Student: The target is a bacterial diguanylate cyclase: MFEFWNAIKKQRFEEEVKKIEDEISRSKRFNYSFGVFVVDISHTTPKGISNLMPGKTISFHLMRKYIRGYDKLFGPFFRRYYIILPQSDRNAVNAVKQRIYKLAEEYNWGDLSIGEAVYDEDGKSALALLDTAISRLSS

The starting minibinder is: SEVDKLTRAEGQKLLKEAADVIIDFVNQGDGELMRRASRAAAFRRKAAYYLDVEGDKHKFVEYFNLAAKQLA

Here is the predicted structure of the unmutated complex.
């Protein structure tokens, strides 16, 4: 009964996989690692600075400002953001993860959860990287 | 029918998910995506009315699918 909605879900997943596949291709060609985040906002409270700012719109713009210009941010859709961190090793990925948690604490977003994966330590395919990142989401 | 099995909680979840995609369209900054988001938001508001006020699951599904068509 939700034919269009199911097609949107499939298309969005396929687009995310392709973006990660493109980054795998670049990283393999130039012998770099990169990071993937899955950011689960299911349990966040969409609060901005005081009562003057919509929380969900602010969370996208705040994350965009606190990641690098060449980092890729996708979403929100289906209660998650996805982040690709080109040319990032484990230490760089962990630093960005902590920065996002500090941002969430500063703006009182609630129970933000982040799962990370690093190519190719945590997988050599887009699906393996996503599975690893999703498995690292904490409750 | 399948429609009659839809719970109010499931309908509310679908409305929240659609709002996320509408916000994503708005955040792209593209005029065509903005027009599609505007139409989707109007259909989503009608779907929400039928779910929350009328309890009409058939009308909810109708208008939710019209919103989804704009976002496809």
């Amino acid at each position: 009964m939700f034919e269009f909605w199911n097609a949107i879900k499939k298309q969005r997943f396929e687009e995310e996989v392709k973006k990660i596949e493109d980054e795998i291709s670049r990283s393999k060609r130039f012998n770099y690692s990169f990071g993937v985040f899955v950011v689960d906002i299911s349990h966040t409270t969409p609060k901005g600075i005081s009562n003057l700012m919509p929380g969900k719109t602010i969370s996208f713009h705040l994350m965009r400002k606190y990641i690098r210009g060449y980092d890729k941010l996708f979403g929100p859709f289906f209660r998650r953001y996805y982040i690709i961190l080109p040319q990032s090793d484990r230490n760089a990925v962990n630093a960005v993860k902590q920065r996002i948690y500090k941002l969430a604490e500063e703006y009182n977003w609630g129970d933000l959860s982040i799962g990370e994966a690093v190519y190719d330590e945590d997988g050599k395919s887009a699906l393996a990287l996503l599975d690893t990142a999703i498995s690292r989401l904490s409750s | 029918s399948e429609v009659d099995k839809l719970t109010r909680a499931e309908g509310q979840k679908l409305l929240k998910e659609a709002a996320d995609v509408i916000i994503d369209f708005v955040n792209q900054g593209d005029g065509e995506l903005m027009r599609r988001a505007s139409r989707a938001a109007a259909f989503r508001r009608k779907a929400a009315y039928y779910l929350d006020v009328e309890g009409d699951k058939h009308k909810f599904v109708e208008y939710f699918n019209l919103a989804a068509k704009q976002l496809a």

How does it sit?

Tutor: The binder's first and third helices surround the target's Phe2, Phe4 and Trp5. The first also reaches target Arg12 and the loop from Gly75 to Arg79. All structures and binding effects here are computed, and none has been tested experimentally.

Student: Binder Asp20 touches target Pro76 and holds Arg79 by a salt bridge and a backbone hydrogen bond. What about Asp20 to Gln?

Tutor: The calculation disfavors it, and its placement is uncertain. The short, charged side chain probably suits this loop better.

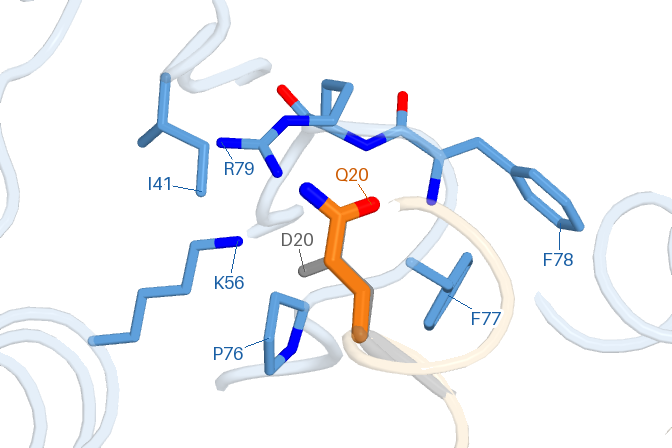
Asp20 to Gln, overlaid on the earlier pose near Pro76 and Arg79, with the old side chain gray, the new one orange and target residues blue. These views use one predicted model apiece and draw its polar contacts as dashes; some don't hold up in repeat predictions, and the text doesn't count them.

Student: Binder Glu17 hydrogen-bonds to target Trp5 and lies against Phe78. What if Glu17 goes to Phe?

Tutor: That mutant is strongly disfavored, with no reliable pose. Despite its aromatic neighbors, this position may need a polar group.

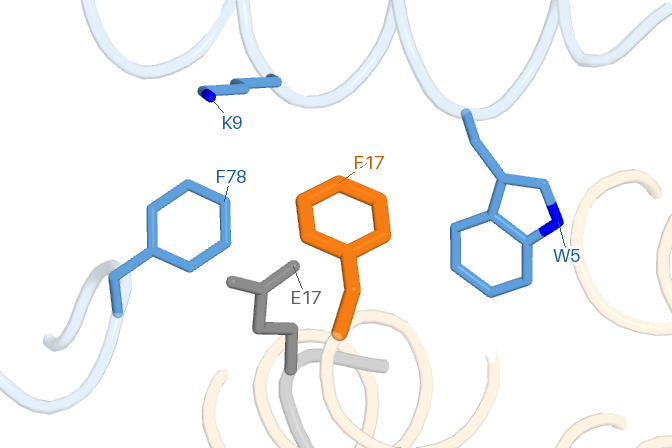
Glu17 to Phe near target Trp5, Lys9 and Phe78.

Student: And Glu17 to Ile, at the same spot?

Tutor: Also strongly disfavored, and again the model cannot settle on a pose. Ring size alone seems not to be the problem.

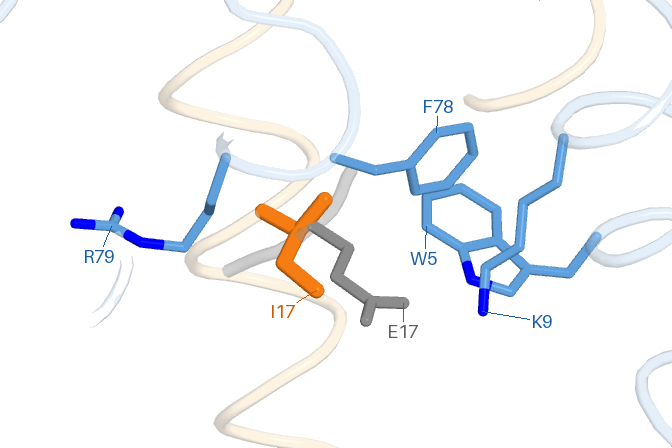
Glu17 to Ile near target Trp5, Lys9 and Phe78.

Student: What about Glu17 to Leu with Val3 to Phe, where the valine touches target Met1?

Tutor: The calculation strongly disfavors the pair and leaves its position unresolved. Another hydrophobe at 17 fits the pattern, though Phe3 could contribute. The starting design remains the current lead.

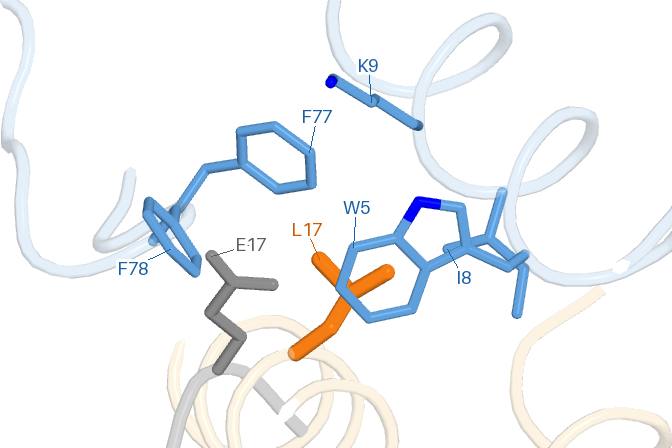
Glu17 to Leu near target Trp5, Lys9 and Phe78.

Student: Binder Lys16 has no lasting contact, and Lys69 rests on target Phe4. How do Lys16 to Glu and Lys69 to Gln fare together?

Tutor: They are favored, and this mutant becomes the current lead. Gln69 still meets Phe4 and Glu16 finds no steady partner, so the contacts don't explain it. Less positive charge may suit this lysine- and arginine-bearing surface.

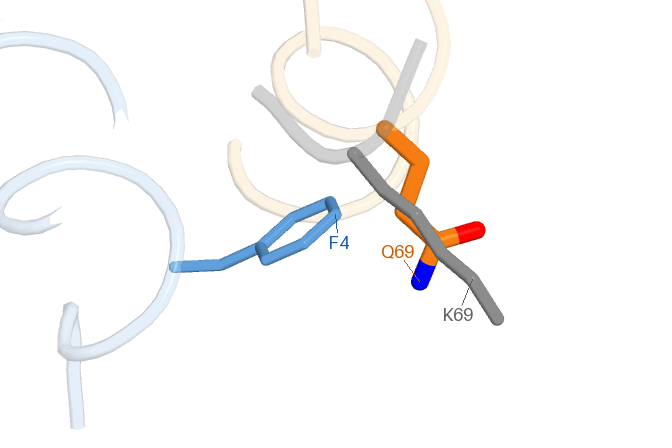
Lys69 to Gln beside target Phe4.

Student: Binder Val21 touches target Trp5 and Arg12, while Phe25 only grazes Arg12. What about Val21 to Phe with Phe25 to Trp?

Tutor: The calculation favors the pair, and both carry forward. Phe21 reaches target Trp5, Ile8, Lys9, Arg12, Phe77 and Phe78, and Trp25 lies against Arg12. The larger rings probably fill the space between the target's helix and loop, though their contributions aren't separated here.

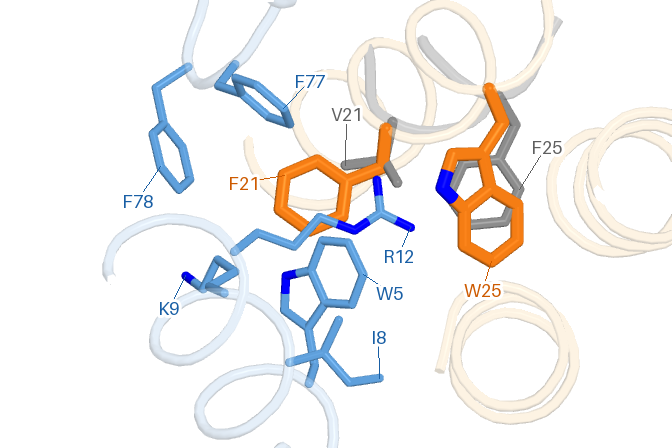
Val21 to Phe and Phe25 to Trp near target Trp5, Arg12, Phe77 and Phe78.

Student: Binder Asp24 salt-bridges target Arg12 and touches Gly75 and Phe77. Suppose Asp24 goes to Asn, and neighboring Phe21 to Glu?

Tutor: That is disfavored. Glu21 takes over the Arg12 salt bridge, but neither new residue touches Phe77. The new charge pair apparently cannot repay what is lost.

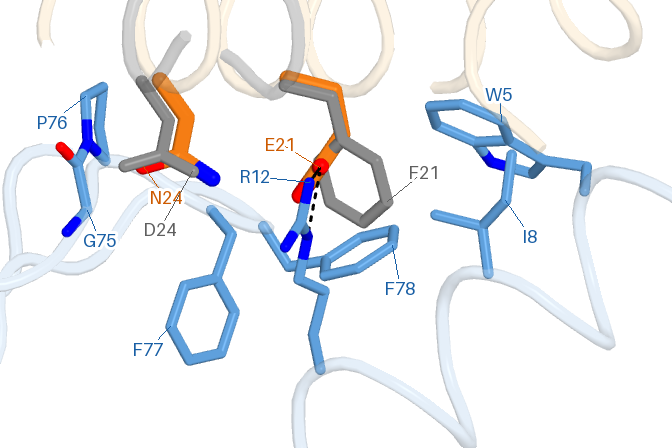
Phe21 to Glu and Asp24 to Asn near target Arg12, Gly75 and Phe77.

Student: And Asp24 to Asn alone?

Tutor: On this lead, the calculation disfavors it. Asn24 still touches Gly75 and Phe77, but the salt bridge goes, as do the contacts of binder Trp25 and Leu71 with Arg12. A looser hold on that arginine may be the cost.

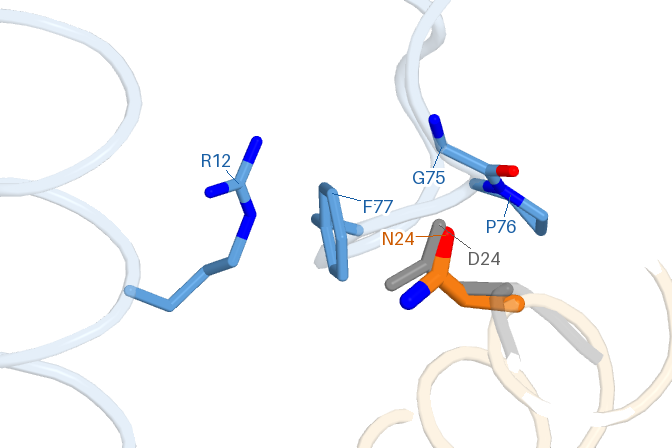
Asp24 to Asn near target Arg12, Gly75 and Phe77.

Student: What about Phe21 to Glu alone?

Tutor: Disfavored too, and the binder shifts. Glu21 touches target Phe77 and Phe78 and bonds to the latter's backbone, but leaves Trp5 and Arg12. The ring seems better at spanning helix and loop.

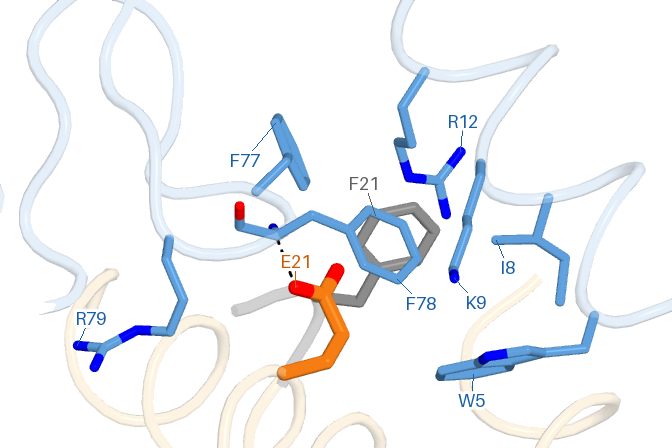
Phe21 to Glu near target Trp5, Arg12, Phe77 and Phe78.

Student: Binder Ala18 sits against target Trp5. What happens with Ala18 to Leu plus Asp24 to Thr, at the Arg12 salt bridge?

Tutor: This mutant is strongly disfavored and has no dependable pose. Leucine might crowd Trp5, or threonine might serve Arg12 poorly.

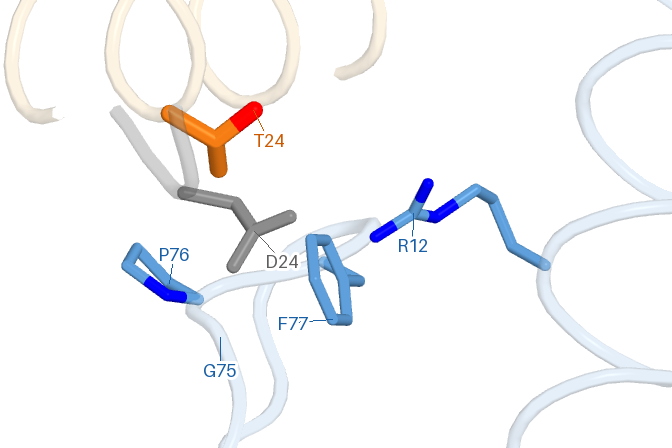
Asp24 to Thr near target Arg12, Gly75 and Phe77.

Student: In the third helix, Asn65 now just brushes target Met1 and Phe2. Asn65 to Gln?

Tutor: The calculation favors it, making it the current lead. Gln65 itself only skims Met1, so the contacts offer no clear reason. Glutamine's greater preference for helices could help.

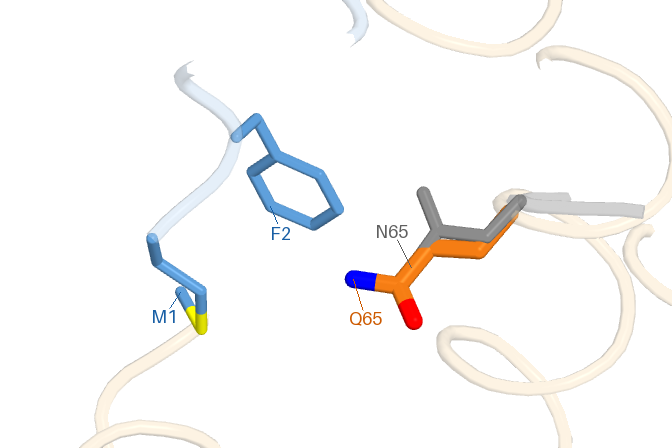
Asn65 to Gln near target Met1 and Phe2.

Student: Binder Gln69 rests on target Phe4. What about Gln69 to Glu?

Tutor: It is disfavored. The Phe4 contact persists, although binder Phe21 loses a backbone hydrogen bond to Arg12. A neutral amide may sit more comfortably against the ring.

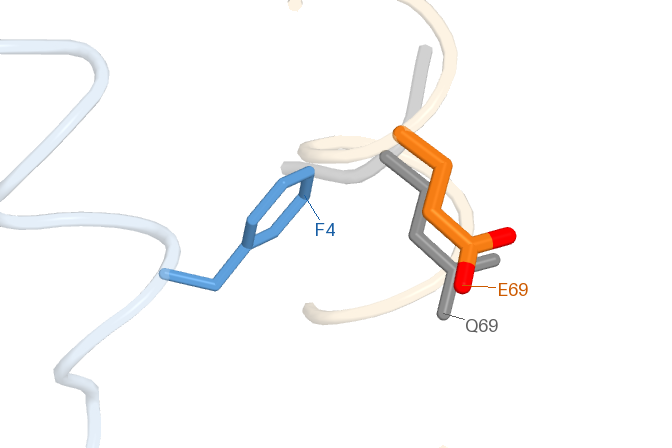
Gln69 to Glu beside target Phe4.

Student: Binder Leu14 touches target Phe2, and Leu71 touches Trp5 while its backbone bonds to Arg12. How about Leu14 to Tyr with Leu71 to Arg?

Tutor: The calculation strongly disfavors them. Tyr14 meets both Phe2 and Trp5, but Arg71 has no stable contact and the pose moves. Positive charge near Arg12 is a plausible culprit, as is tyrosine's bulk.

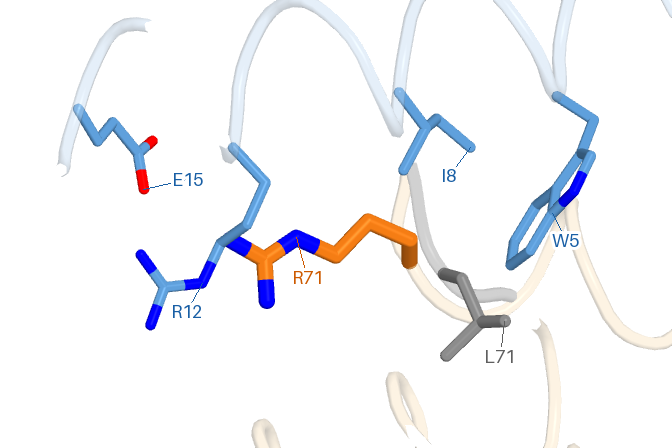
Leu71 to Arg near target Trp5, Ile8 and Arg12.

Student: Asp24 still salt-bridges target Arg12. What does Asp24 to Asn do with Gln65 present?

Tutor: This time it is favored and joins the current lead. Asn24 hydrogen-bonds to both Arg12 and the Gly75 backbone, which suits an amide that can accept and donate. The contacts don't show why distant Gln65 should matter, so treat this preference cautiously.

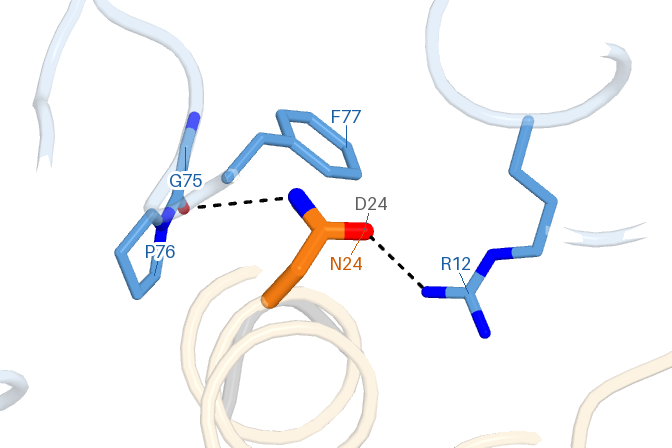
Asp24 to Asn near target Arg12, Gly75 and Phe77.

Student: Binder Arg45, in the second helix, has no steady target contact. What about Arg45 to Leu with Gln69 to Lys, beside target Phe4?

Tutor: Strongly disfavored. Leu45 stays clear of the target, Lys69 hardly reaches Phe4, and binder Asn24 loses its bond to Arg12. Poorer packing at 69 may contribute, but Leu45 could also disturb the binder itself.

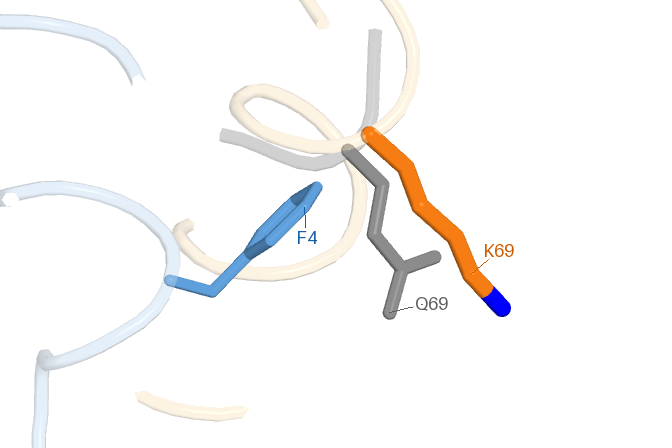
Gln69 to Lys beside target Phe4.

Student: And Gln69 to Lys with Phe21 to Val, replacing the ring between the target's helix and loop?

Tutor: The calculation strongly disfavors this pair too. Val21 reaches only Trp5, and Lys69 again scarcely meets Phe4. Both sites lose packing, so either may be responsible.

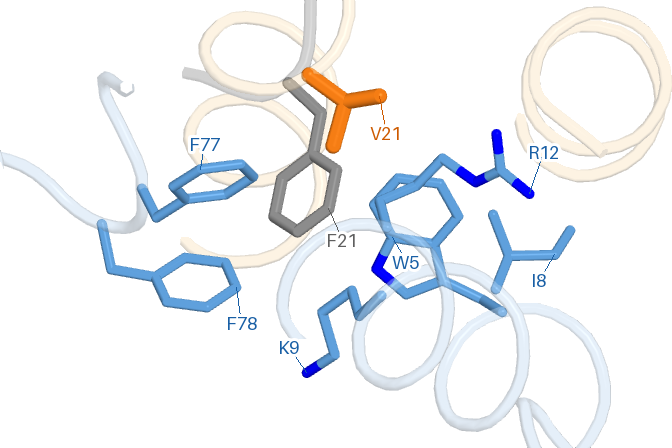
Phe21 to Val near target Trp5, Arg12, Phe77 and Phe78.

Student: Binder Asp20 now salt-bridges target Lys56, touches Pro76 and bonds to the Phe78 and Arg79 backbone. Asp20 to Tyr?

Tutor: That mutation is strongly disfavored. Tyr20 lies against Pro76 and Arg79 but makes none of those polar bonds. As with glutamine, the compact carboxylate seems hard to replace.

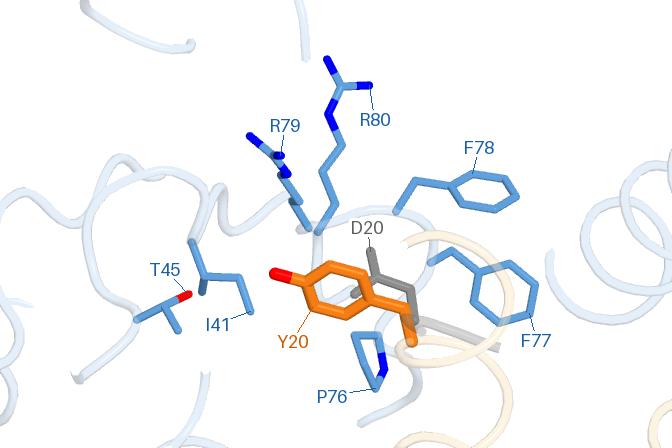
Asp20 to Tyr near target Pro76, Phe78 and Arg79.

Student: Binder Glu17 bonds to target Trp5 and now salt-bridges Lys9, while Ile23 touches Lys56 and Pro76. What about Glu17 to Asp with Ile23 to Glu?

Tutor: The calculation is essentially indifferent, so the current lead stays. Asp17 loses Trp5 but keeps the Lys9 salt bridge, and Glu23 keeps Pro76 and hydrogen-bonds to target Tyr81. Charge may matter more at 17 than the Trp5 bond, unless the mutations offset each other.

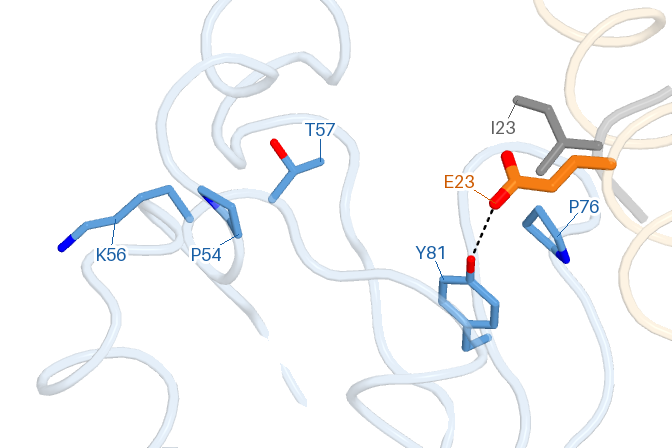
Ile23 to Glu near target Lys56, Pro76 and Tyr81.

Student: Which design comes out best overall?

Tutor: The one with Glu16, Phe21, Asn24, Trp25, Gln65 and Gln69. The calculation strongly favors it over the start, and its predicted interface is confident: SEVDKLTRAEGQKLLEEAADFIINWVNQGDGELMRRASRAAAFRRKAAYYLDVEGDKHKFVEYFQLAAQQLA

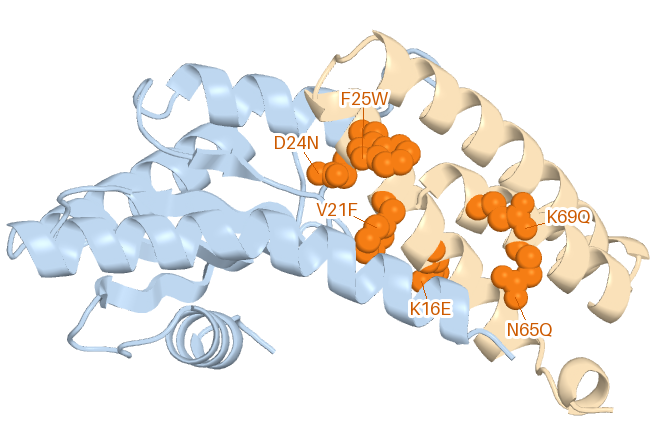
The final complex, with the target pale blue, the binder pale orange and side chains that differ from the start as orange spheres.

Student: So what does this target want from a binder?

Tutor: The predictions favor an aromatic ring at binder position 21, spanning target Trp5, Arg12, Phe77 and Phe78, with Trp25 alongside on Arg12. Acidic residues border it: position 17 faces target Lys9, Asp20 holds Lys56 and the loop backbone, and Glu16 pairs with Arg79. Position 24 suits Asp or Asn against Arg12, depending on the background.

Binder Leu14, Ala18, Phe64, Ala68 and Leu71 supply nonpolar cover for target Phe2, Phe4 and Trp5, with glutamines at 65 and 69 on the edge. The predictions argue against hydrophobes at 17, replacing Asp20, and glutamate at 21 or 69. Valine at 21, lysine at 69, Leu18, Thr24, Tyr14 and Arg71 also look risky, though as mutations they appear only in pairs.